# Mutating a minibinder against a Rhizobiaceae DUF982 domain-containing protein

Target, a DUF982 domain-containing protein (possibly one domain of it): MPWTIPLTVRLSNGLTHTFASVYEALDFLENEWPLRKGERYERAVRTCRRALNRMTPAAVAREAFIAACLEAGMPLVMASPSREPQGDSVKAAQRA

Starting minibinder: NNKEEKMMKKIFYVALIILIDLGLPPSYVRRQYRYFTRTAKTAAQLERLIRRTLRENGVKDFPNFEDYDDDFIDFLEERAEYYLSQ

The predicted pose of the binder on its target:
């Protein structure tokens, strides 16, 4: 279940990763999440599972995943349409 | 009625997030925002307008506007406003 607009996140290890689907986000939540607790973490897991079962729009799961990332201190960064580096597009990605 | 207003808020912001996720121009999404708020007075009217708008943009699988909790809808509102302020 792909997203039309991919999501790029600065992970807790300092590296960036681009998520392009609900499945990729759920896989990360279940297998690689730095701390498996918090209301937004739990909502993201539930919402992504519901989206994979076509009970919730993929767009809503994308936003639930964003909320979990922000809760965990992993900000959004702009996926660069420039040639370049992921940089720190902090202002666009800070809000929750 | 308070129940109606809450349902309309849910329908409204879920729809805006879907339109934004499609990558539609912010000016178009802002125009739909104003159209929905000025035209629909009930949740049923709003749902009908939104389903039509989504279909016009190639989305034929409409969501059930399920009962998301209020703080998540508030988050979606903030996200939509942020997207549209850019």
């Amino acid at each position: 279940m792909p997203w039309t607009i991919p999501l790029t996140v600065r992970l807790s290890n300092g590296l960036t990763h681009t998520f392009a689907s609900v499945y990729e986000a759920l896989d990360f939540l279940e297998n690689e999440w730095p701390l498996r607790k918090g209301e937004r973490y739990e909502r993201a897991v539930r919402t992504c599972r519901r989206a994979l079962n076509r009970m919730t729009p993929a767009a809503v799961a994308r936003e639930a995943f964003i909320a979990a990332c922000l809760e965990a201190g992993m900000p959004l960064v702009m996926a660069s349409p420039s040639r370049e580096p992921q940089g720190d597009s902090v202002k666009a990605a800070q809000r929750a | 009625n308070n129940k109606e207003e809450k349902m309309m808020k849910k329908i409204f912001y879920v729809a805006l997030i879907i339109l934004i996720d499609l990558g539609l121009p912010p000016s178009y999404v802002r125009r739909q925002y104003r159209y929905f708020t000025r035209t629909a007075k009930t949740a049923a009217q709003l749902e009908r307008l939104i389903r039509r708008t989504l279909r016009e943009n190639g989305v034929k699988d409409f969501p059930n506007f399920e009962d998301y909790d209020d703080d998540f809808i508030d988050f979606l509102e903030e996200r939509a406003e942020y997207y549209l302020s850019q």

All structures here are computed models of target and binder, and all binding outcomes are predictions drawn from them, not measurements.

## D21→N, R48→K and I50→V

What would you expect if D21→N, R48→K and I50→V were applied to the starting binder?

Prediction: Expect stronger binding, probably. In the binder's first helix, D21 rests against target A59. N21 keeps that contact and adds hydrogen bonds to target R62 and E63, plausibly because a neutral amide suits both of these oppositely charged neighbours.

Binder positions 48 and 50 make no steady target contact, though their mutations may contribute. Elsewhere, binder D67 replaces E66 in a salt bridge to target R50, and E66 loses its hydrogen bond to target T56. This mutant becomes the template, the best design so far, on which further mutations are made.

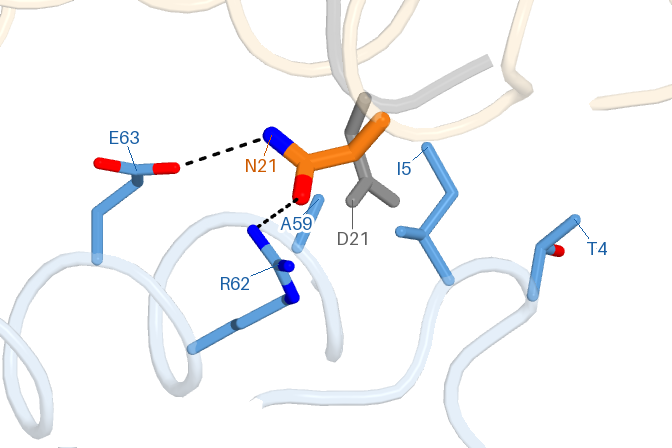
Binder D21→N near target A59, R62 and E63, with the old side chain gray, the new one orange and target residues blue. The close-ups each come from a single predicted structure, whose polar contacts are dashed; the text goes by what most predictions agree on, which may be fewer bonds.

## F62→Y

What is the expected affinity change for the F62→Y mutant?

Prediction: An increase. F62, in a binder loop, has no steady contact with the target, while Y62 just grazes target P57. Binder R79 also stops packing against target E63. The added hydroxyl is the only chemical difference, but these contacts do little to explain its benefit. Y62 joins the template.

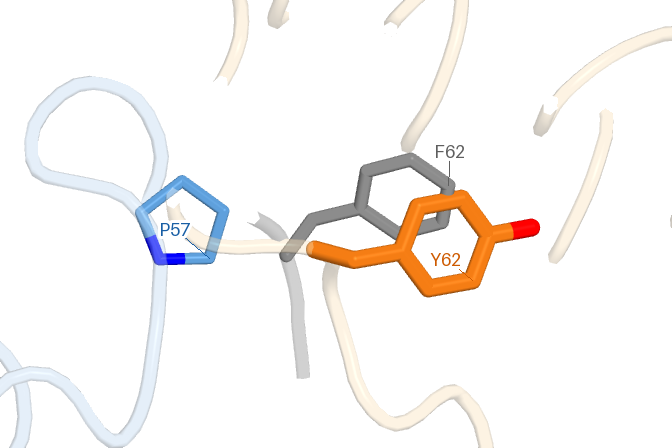
Binder F62→Y beside target P57.

## N21→W and D71→E

Do N21→W and D71→E together tend to improve or spoil binding?

Prediction: They tend to spoil it badly. Binder W21 packs against target I5, A59 and R62 and still hydrogen-bonds to E63, but loses the hydrogen bond to R62. In the binder's fourth helix, E71 keeps the salt bridge to target R40 and adds one to R43. The design fares worse despite the added contacts, perhaps because tryptophan is too bulky here, though neither mutation is tried alone. The template stays.

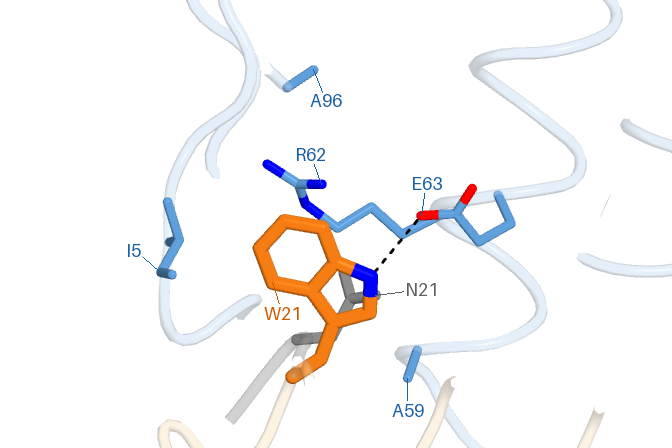
Binder N21→W among target I5, A59, R62 and E63.

## D61→W, P63→L and R79→W

In what direction, if any, would D61→W, P63→L and R79→W move binding?

Prediction: Sharply downward. In the template, loop residue D61 forms a salt bridge with target R54, binder P63 lies against target P57, and binder R79 pairs with target E63. The mutant cannot be placed reliably on the target, so its contacts are unknown. Tryptophan can form neither salt bridge, and losing proline may loosen the loop. None of these mutations is kept.

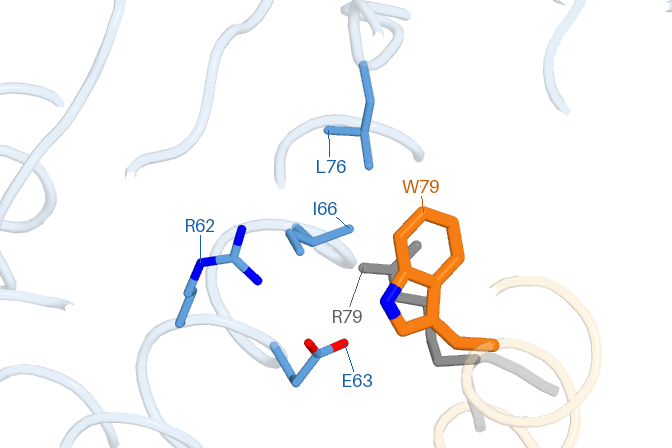
Binder R79→W, overlaid on the template's pose, near target R62, E63 and I66.

## I18→M, F72→R and F75→Y

Does combining I18→M, F72→R and F75→Y sacrifice binding strength or add to it?

Prediction: Much strength is sacrificed. The template's I18 sits against target P57 and V60. Its F72 covers target R43, V60, E63 and A64, and its F75 covers target E63, I66, A67 and L70. The mutant has no dependable bound model. Adding a charge and a hydroxyl probably suits this largely nonpolar surface poorly, although the individual effects are not separated here. The template is unchanged.

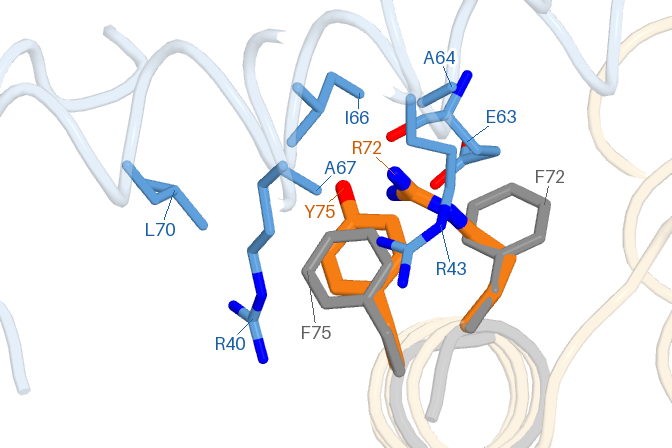
Binder F72→R and F75→Y, overlaid on the template's pose, near target R43, E63, A64, I66, A67 and L70.

## I20→H, D71→K and F72→V

What would you expect from a binder carrying I20→H, D71→K and F72→V?

Prediction: Expect much weaker binding. Binder I20 only brushes target I5, whereas binder D71 pairs with target R40 and binder F72 lies over target V60 and A64. Where the mutant sits is uncertain. Lysine would bring positive charge toward an arginine, and valine, though hydrophobic, has less reach than phenylalanine. Either could account for the drop, and the mutant is set aside.

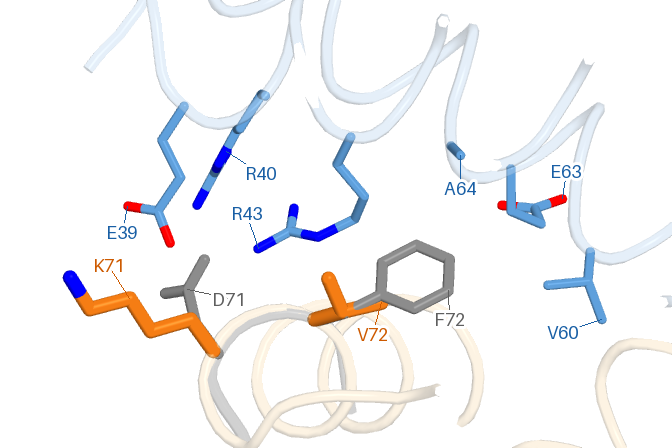
Binder F72→V and D71→K, overlaid on the template's pose, near target E39, R40, R43, V60 and A64.

## L22→H

What change in affinity is expected for L22→H?

Prediction: A large decrease. Leucine and histidine both make only glancing contact with target T4 from the binder's first helix. Yet the binder shifts on the target, and its D61 stops packing against target R54. The local contacts do not explain so large an effect. The template keeps L22.

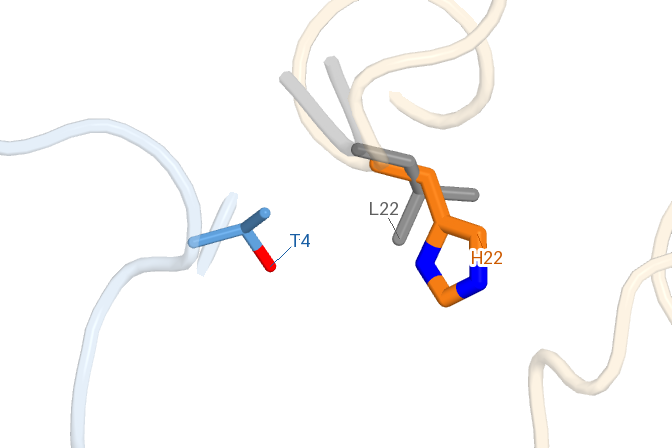
Binder L22→H beside target T4.

## F72→R

Could you tell me whether F72→R alone tends to improve or spoil binding?

Prediction: It tends to spoil it severely. With the ring that covers target R43, V60, E63 and A64 replaced, no convincing complex emerges. Arginine might seem a partner for target E63, but it probably fits poorly over valine and alanine and may be repelled by target R43. This mutation is enough by itself to cause a large predicted loss, so binder F72 stays.

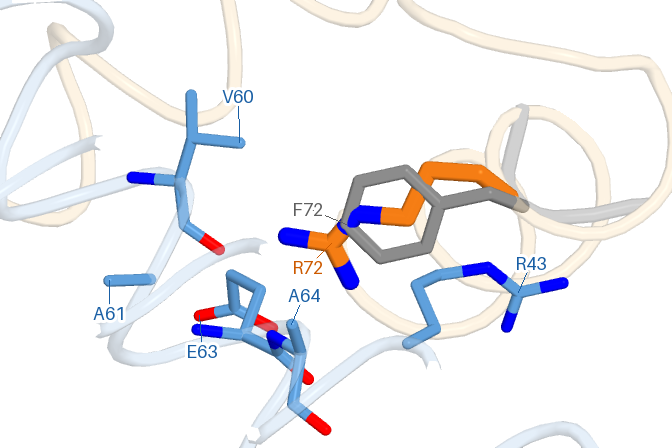
Binder F72→R, overlaid on the template's pose, among target R43, V60, E63 and A64.

## L22→T, Y68→F and L76→H

Which way, if any, would L22→T, Y68→F and L76→H move binding?

Prediction: Far downward. The template's loop residue Y68 hydrogen-bonds to target T56 and leans on V60. Its L76 lies against target E63, and its L22 skims target T4. The mutant's placement is unreliable. Phenylalanine lacks the hydroxyl for that hydrogen bond, and both leucines become more polar, but no single cause can be picked out. The template stands.

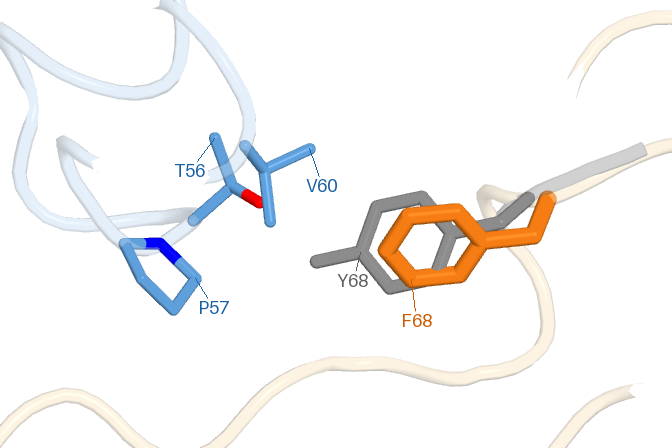
Binder Y68→F near target T56, P57 and V60.

## D61→Y, Y68→W and R79→K

Is binding strength gained or sacrificed with D61→Y, Y68→W and R79→K?

Prediction: A great deal is sacrificed. Binder Y61 loses the packing and salt bridge that aspartate makes with target R54. Binder W68 still meets target V60 but has no hydrogen bond to T56. Binder K79 preserves the salt bridge to target E63, yet neither it nor binder F75 now packs against target I66. Several small losses may be adding up, and the mutant is dropped.

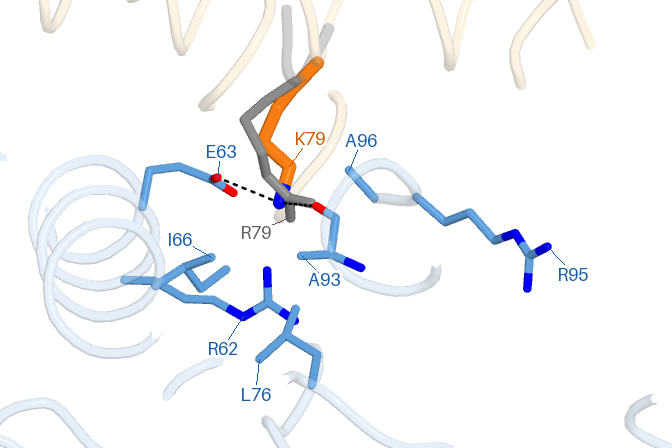
Binder R79→K near target R62, E63 and I66.

## Y33→R and E56→R

What would you expect if Y33→R and E56→R were applied to the template?

Prediction: Expect stronger binding, probably. These positions, in the binder's second and third helices, have no steady target contact before or after. Binder D61 even loses its salt bridge to target R54, so the contacts do not explain the gain. An indirect effect on the binder's fold or overall charge is possible. Both arginines enter the template.

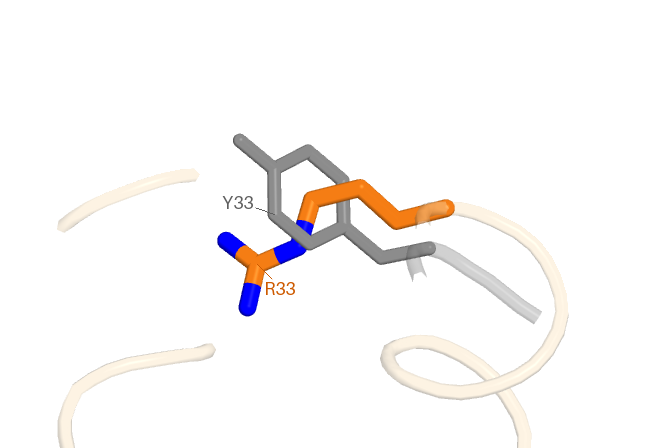
Binder Y33→R, with no target residue close enough to be drawn.

## N21→D and Y68→F

What is the expected affinity change with N21→D and Y68→F?

Prediction: A decrease. Binder D21 trades the amide's hydrogen bonds for a salt bridge to target R62, but also places a negative charge beside target E63. Binder F68 stays against target V60 while losing the hydrogen bond to T56. Charge repulsion, the missing hydroxyl or both may outweigh the new salt bridge. Neither mutation is carried forward.

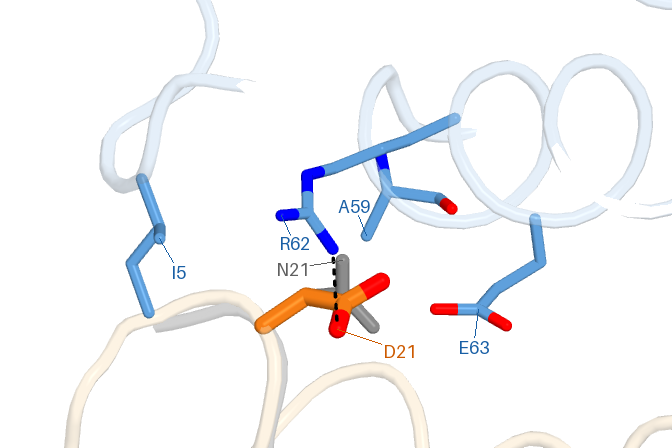
Binder N21→D among target I5, A59, R62 and E63.

## I17→H and L76→M

Do I17→H and L76→M tend to improve binding or spoil it?

Prediction: They tend to spoil it greatly. Binder I17 and L76, from the first and fourth helices, both press against target E63, and the mutant finds no well-defined position on the target. Glutamate has a nonpolar stem below its charged tip, which branched hydrocarbon side chains may fit better than these replacements. Which mutation matters more is unresolved, and the template takes neither.

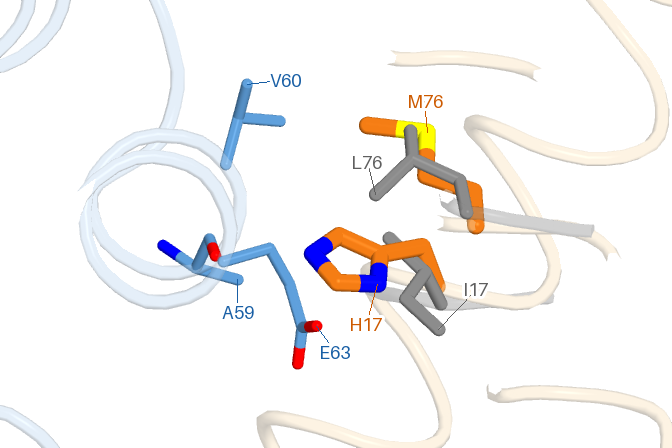
Binder I17→H and L76→M, overlaid on the template's pose, near target A59, V60 and E63.

## L22→S

In what direction, if any, would L22→S move binding?

Prediction: No direction; it stays about level. Binder S22 grazes target T4 as leucine does, and binder D61 regains its salt bridge to target R54. Position 22 apparently does not need a hydrophobic side chain, which suggests that the earlier histidine result reflects something particular to histidine. With no clear gain, the template retains L22.

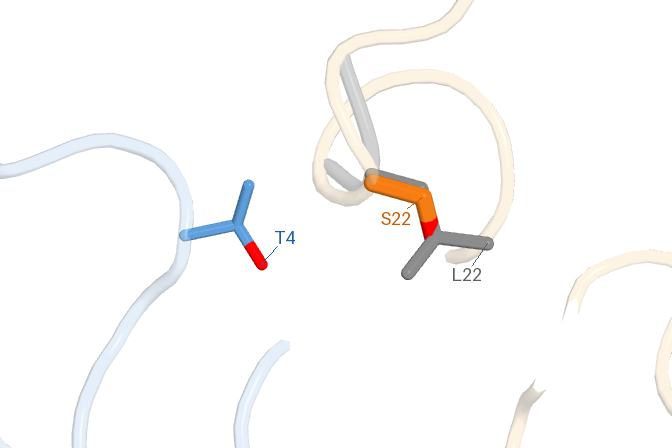
Binder L22→S beside target T4.

## D67→I and R79→A

Do D67→I and R79→A add binding strength or sacrifice it?

Prediction: They sacrifice much of it. The template's D67 forms a salt bridge with target R50, while its R79 pairs with target E63 and hydrogen-bonds to the backbone of target A96. Neither replacement side chain can make such bonds, and the mutant yields no trustworthy complex. At least one of these charged residues probably matters, and both are retained.

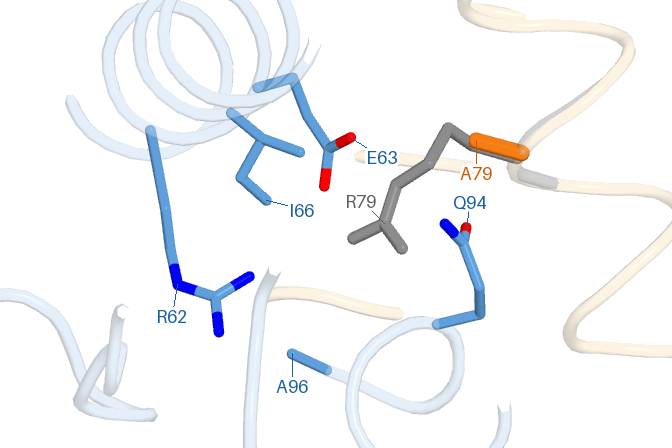
Binder R79→A, overlaid on the template's pose, near target R62, E63, I66 and A96.

## N21→H

What would you expect if N21→H were made in the template?

Prediction: Expect weaker binding, likely. Binder H21 keeps the contact with target A59 and the hydrogen bonds to R62 and E63, and now packs against both. Binder R79 gains packing too, but binder I18 loses its hold on target V60. The larger ring may change how the first helix sits, so matching the hydrogen bonds seems insufficient. N21 stays.

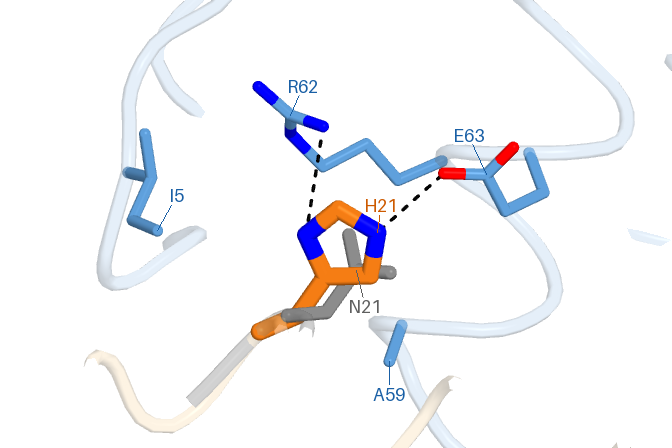
Binder N21→H among target I5, A59, R62 and E63.

## V14→F and L22→Q

What affinity change is expected for V14→F with L22→Q?

Prediction: None to speak of. In the binder's first helix, F14 settles against target V60, which valine hardly reaches, while binder Q22 remains at the edge of target T4. Other contacts appear, including binder I18 with target A59 and binder V59 with target P57. The extra packing brings no clear benefit, although the mutations could be offsetting each other. The template is unchanged.

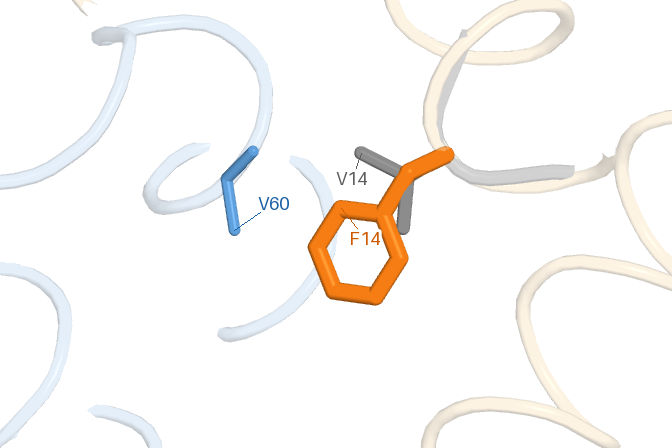
Binder V14→F beside target V60.

## N21→Q and R56→E

Could you tell me whether N21→Q and R56→E tend to improve or spoil binding?

Prediction: They tend to spoil it. Binder Q21 keeps the hydrogen bonds to target R62 and E63, but binder I18 comes off target V60, as it does with H21, and binder D61 comes off target R54. Glutamine may be too long. However, R56→E undoes part of an earlier favorable pair and could contribute without touching the target. Neither is kept.

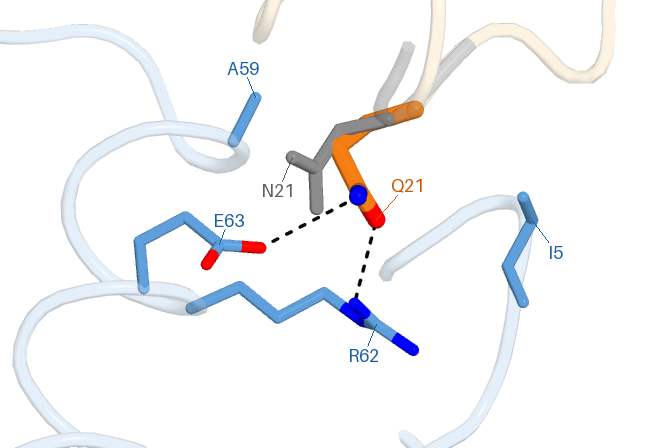
Binder N21→Q among target I5, A59, R62 and E63.

## V14→A and F75→L

Which way, if any, would V14→A and F75→L move binding?

Prediction: Steeply downward. Binder V14 only brushes target V60, whereas binder F75 spreads across target E63, I66, A67 and L70. The mutant has no reliable bound arrangement. Losing the broad ring is the likelier cause, but alanine at position 14 could also disturb the binder's own packing. The template keeps V14 and F75.

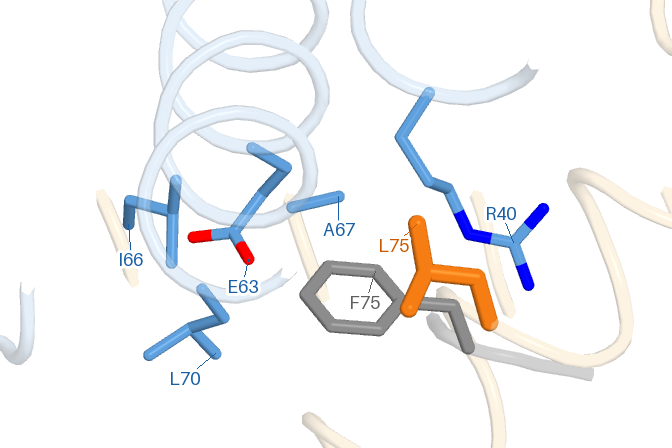
Binder F75→L near target E63, I66, A67 and L70.

## Which design comes out best?

The best design carries D21→N, Y33→R, R48→K, I50→V, E56→R and F62→Y. It is predicted to bind far better than the starting binder, and its interface is modeled with confidence.

Final sequence: NNKEEKMMKKIFYVALIILINLGLPPSYVRRQRRYFTRTAKTAAQLEKLVRRTLRRNGVKDYPNFEDYDDDFIDFLEERAEYYLSQ

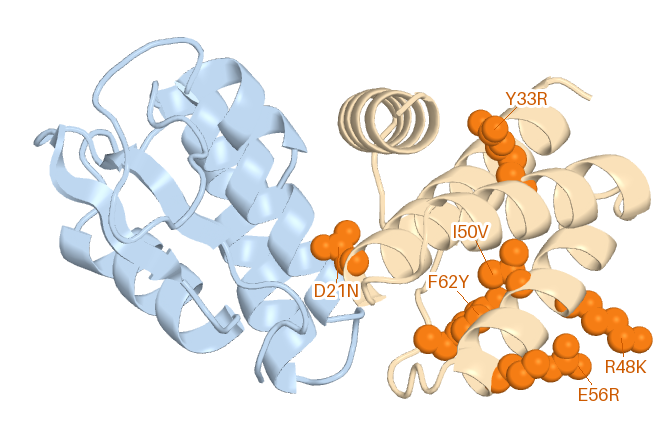
The whole final complex, with the target pale blue, the binder pale orange and side chains that differ from the start as orange spheres.

## What does this target want from a binder?

The predictions favor nonpolar cover for the target surface running from P57 to L70. Binder F72 and F75 supply broad rings, supported by I17, I18, P63 and L76. The evidence is most direct for F72, since the others change only in combinations.

At binder position 21 they favor a short, neutral amide that hydrogen-bonds to target R62 and E63. Designs with aspartate, histidine, glutamine or tryptophan there all fare worse, though only histidine is tried alone. Around this center, the favored design pairs binder D67 with target R50, binder D69 and D71 with the target's R40/R43 patch, and binder R79 with target E63, while binder Y68 hydrogen-bonds to target T56. Binder Y62 and the R33/R56 pair also help in the models, for reasons the contacts leave open.

The predictions argue against arginine at binder position 72 and histidine at 21 or 22, and more tentatively against shrinking the central rings, removing the Y68 hydroxyl or stripping out salt bridges. They give no reason to add bulk merely for extra contacts, which here leaves predicted binding level or weaker.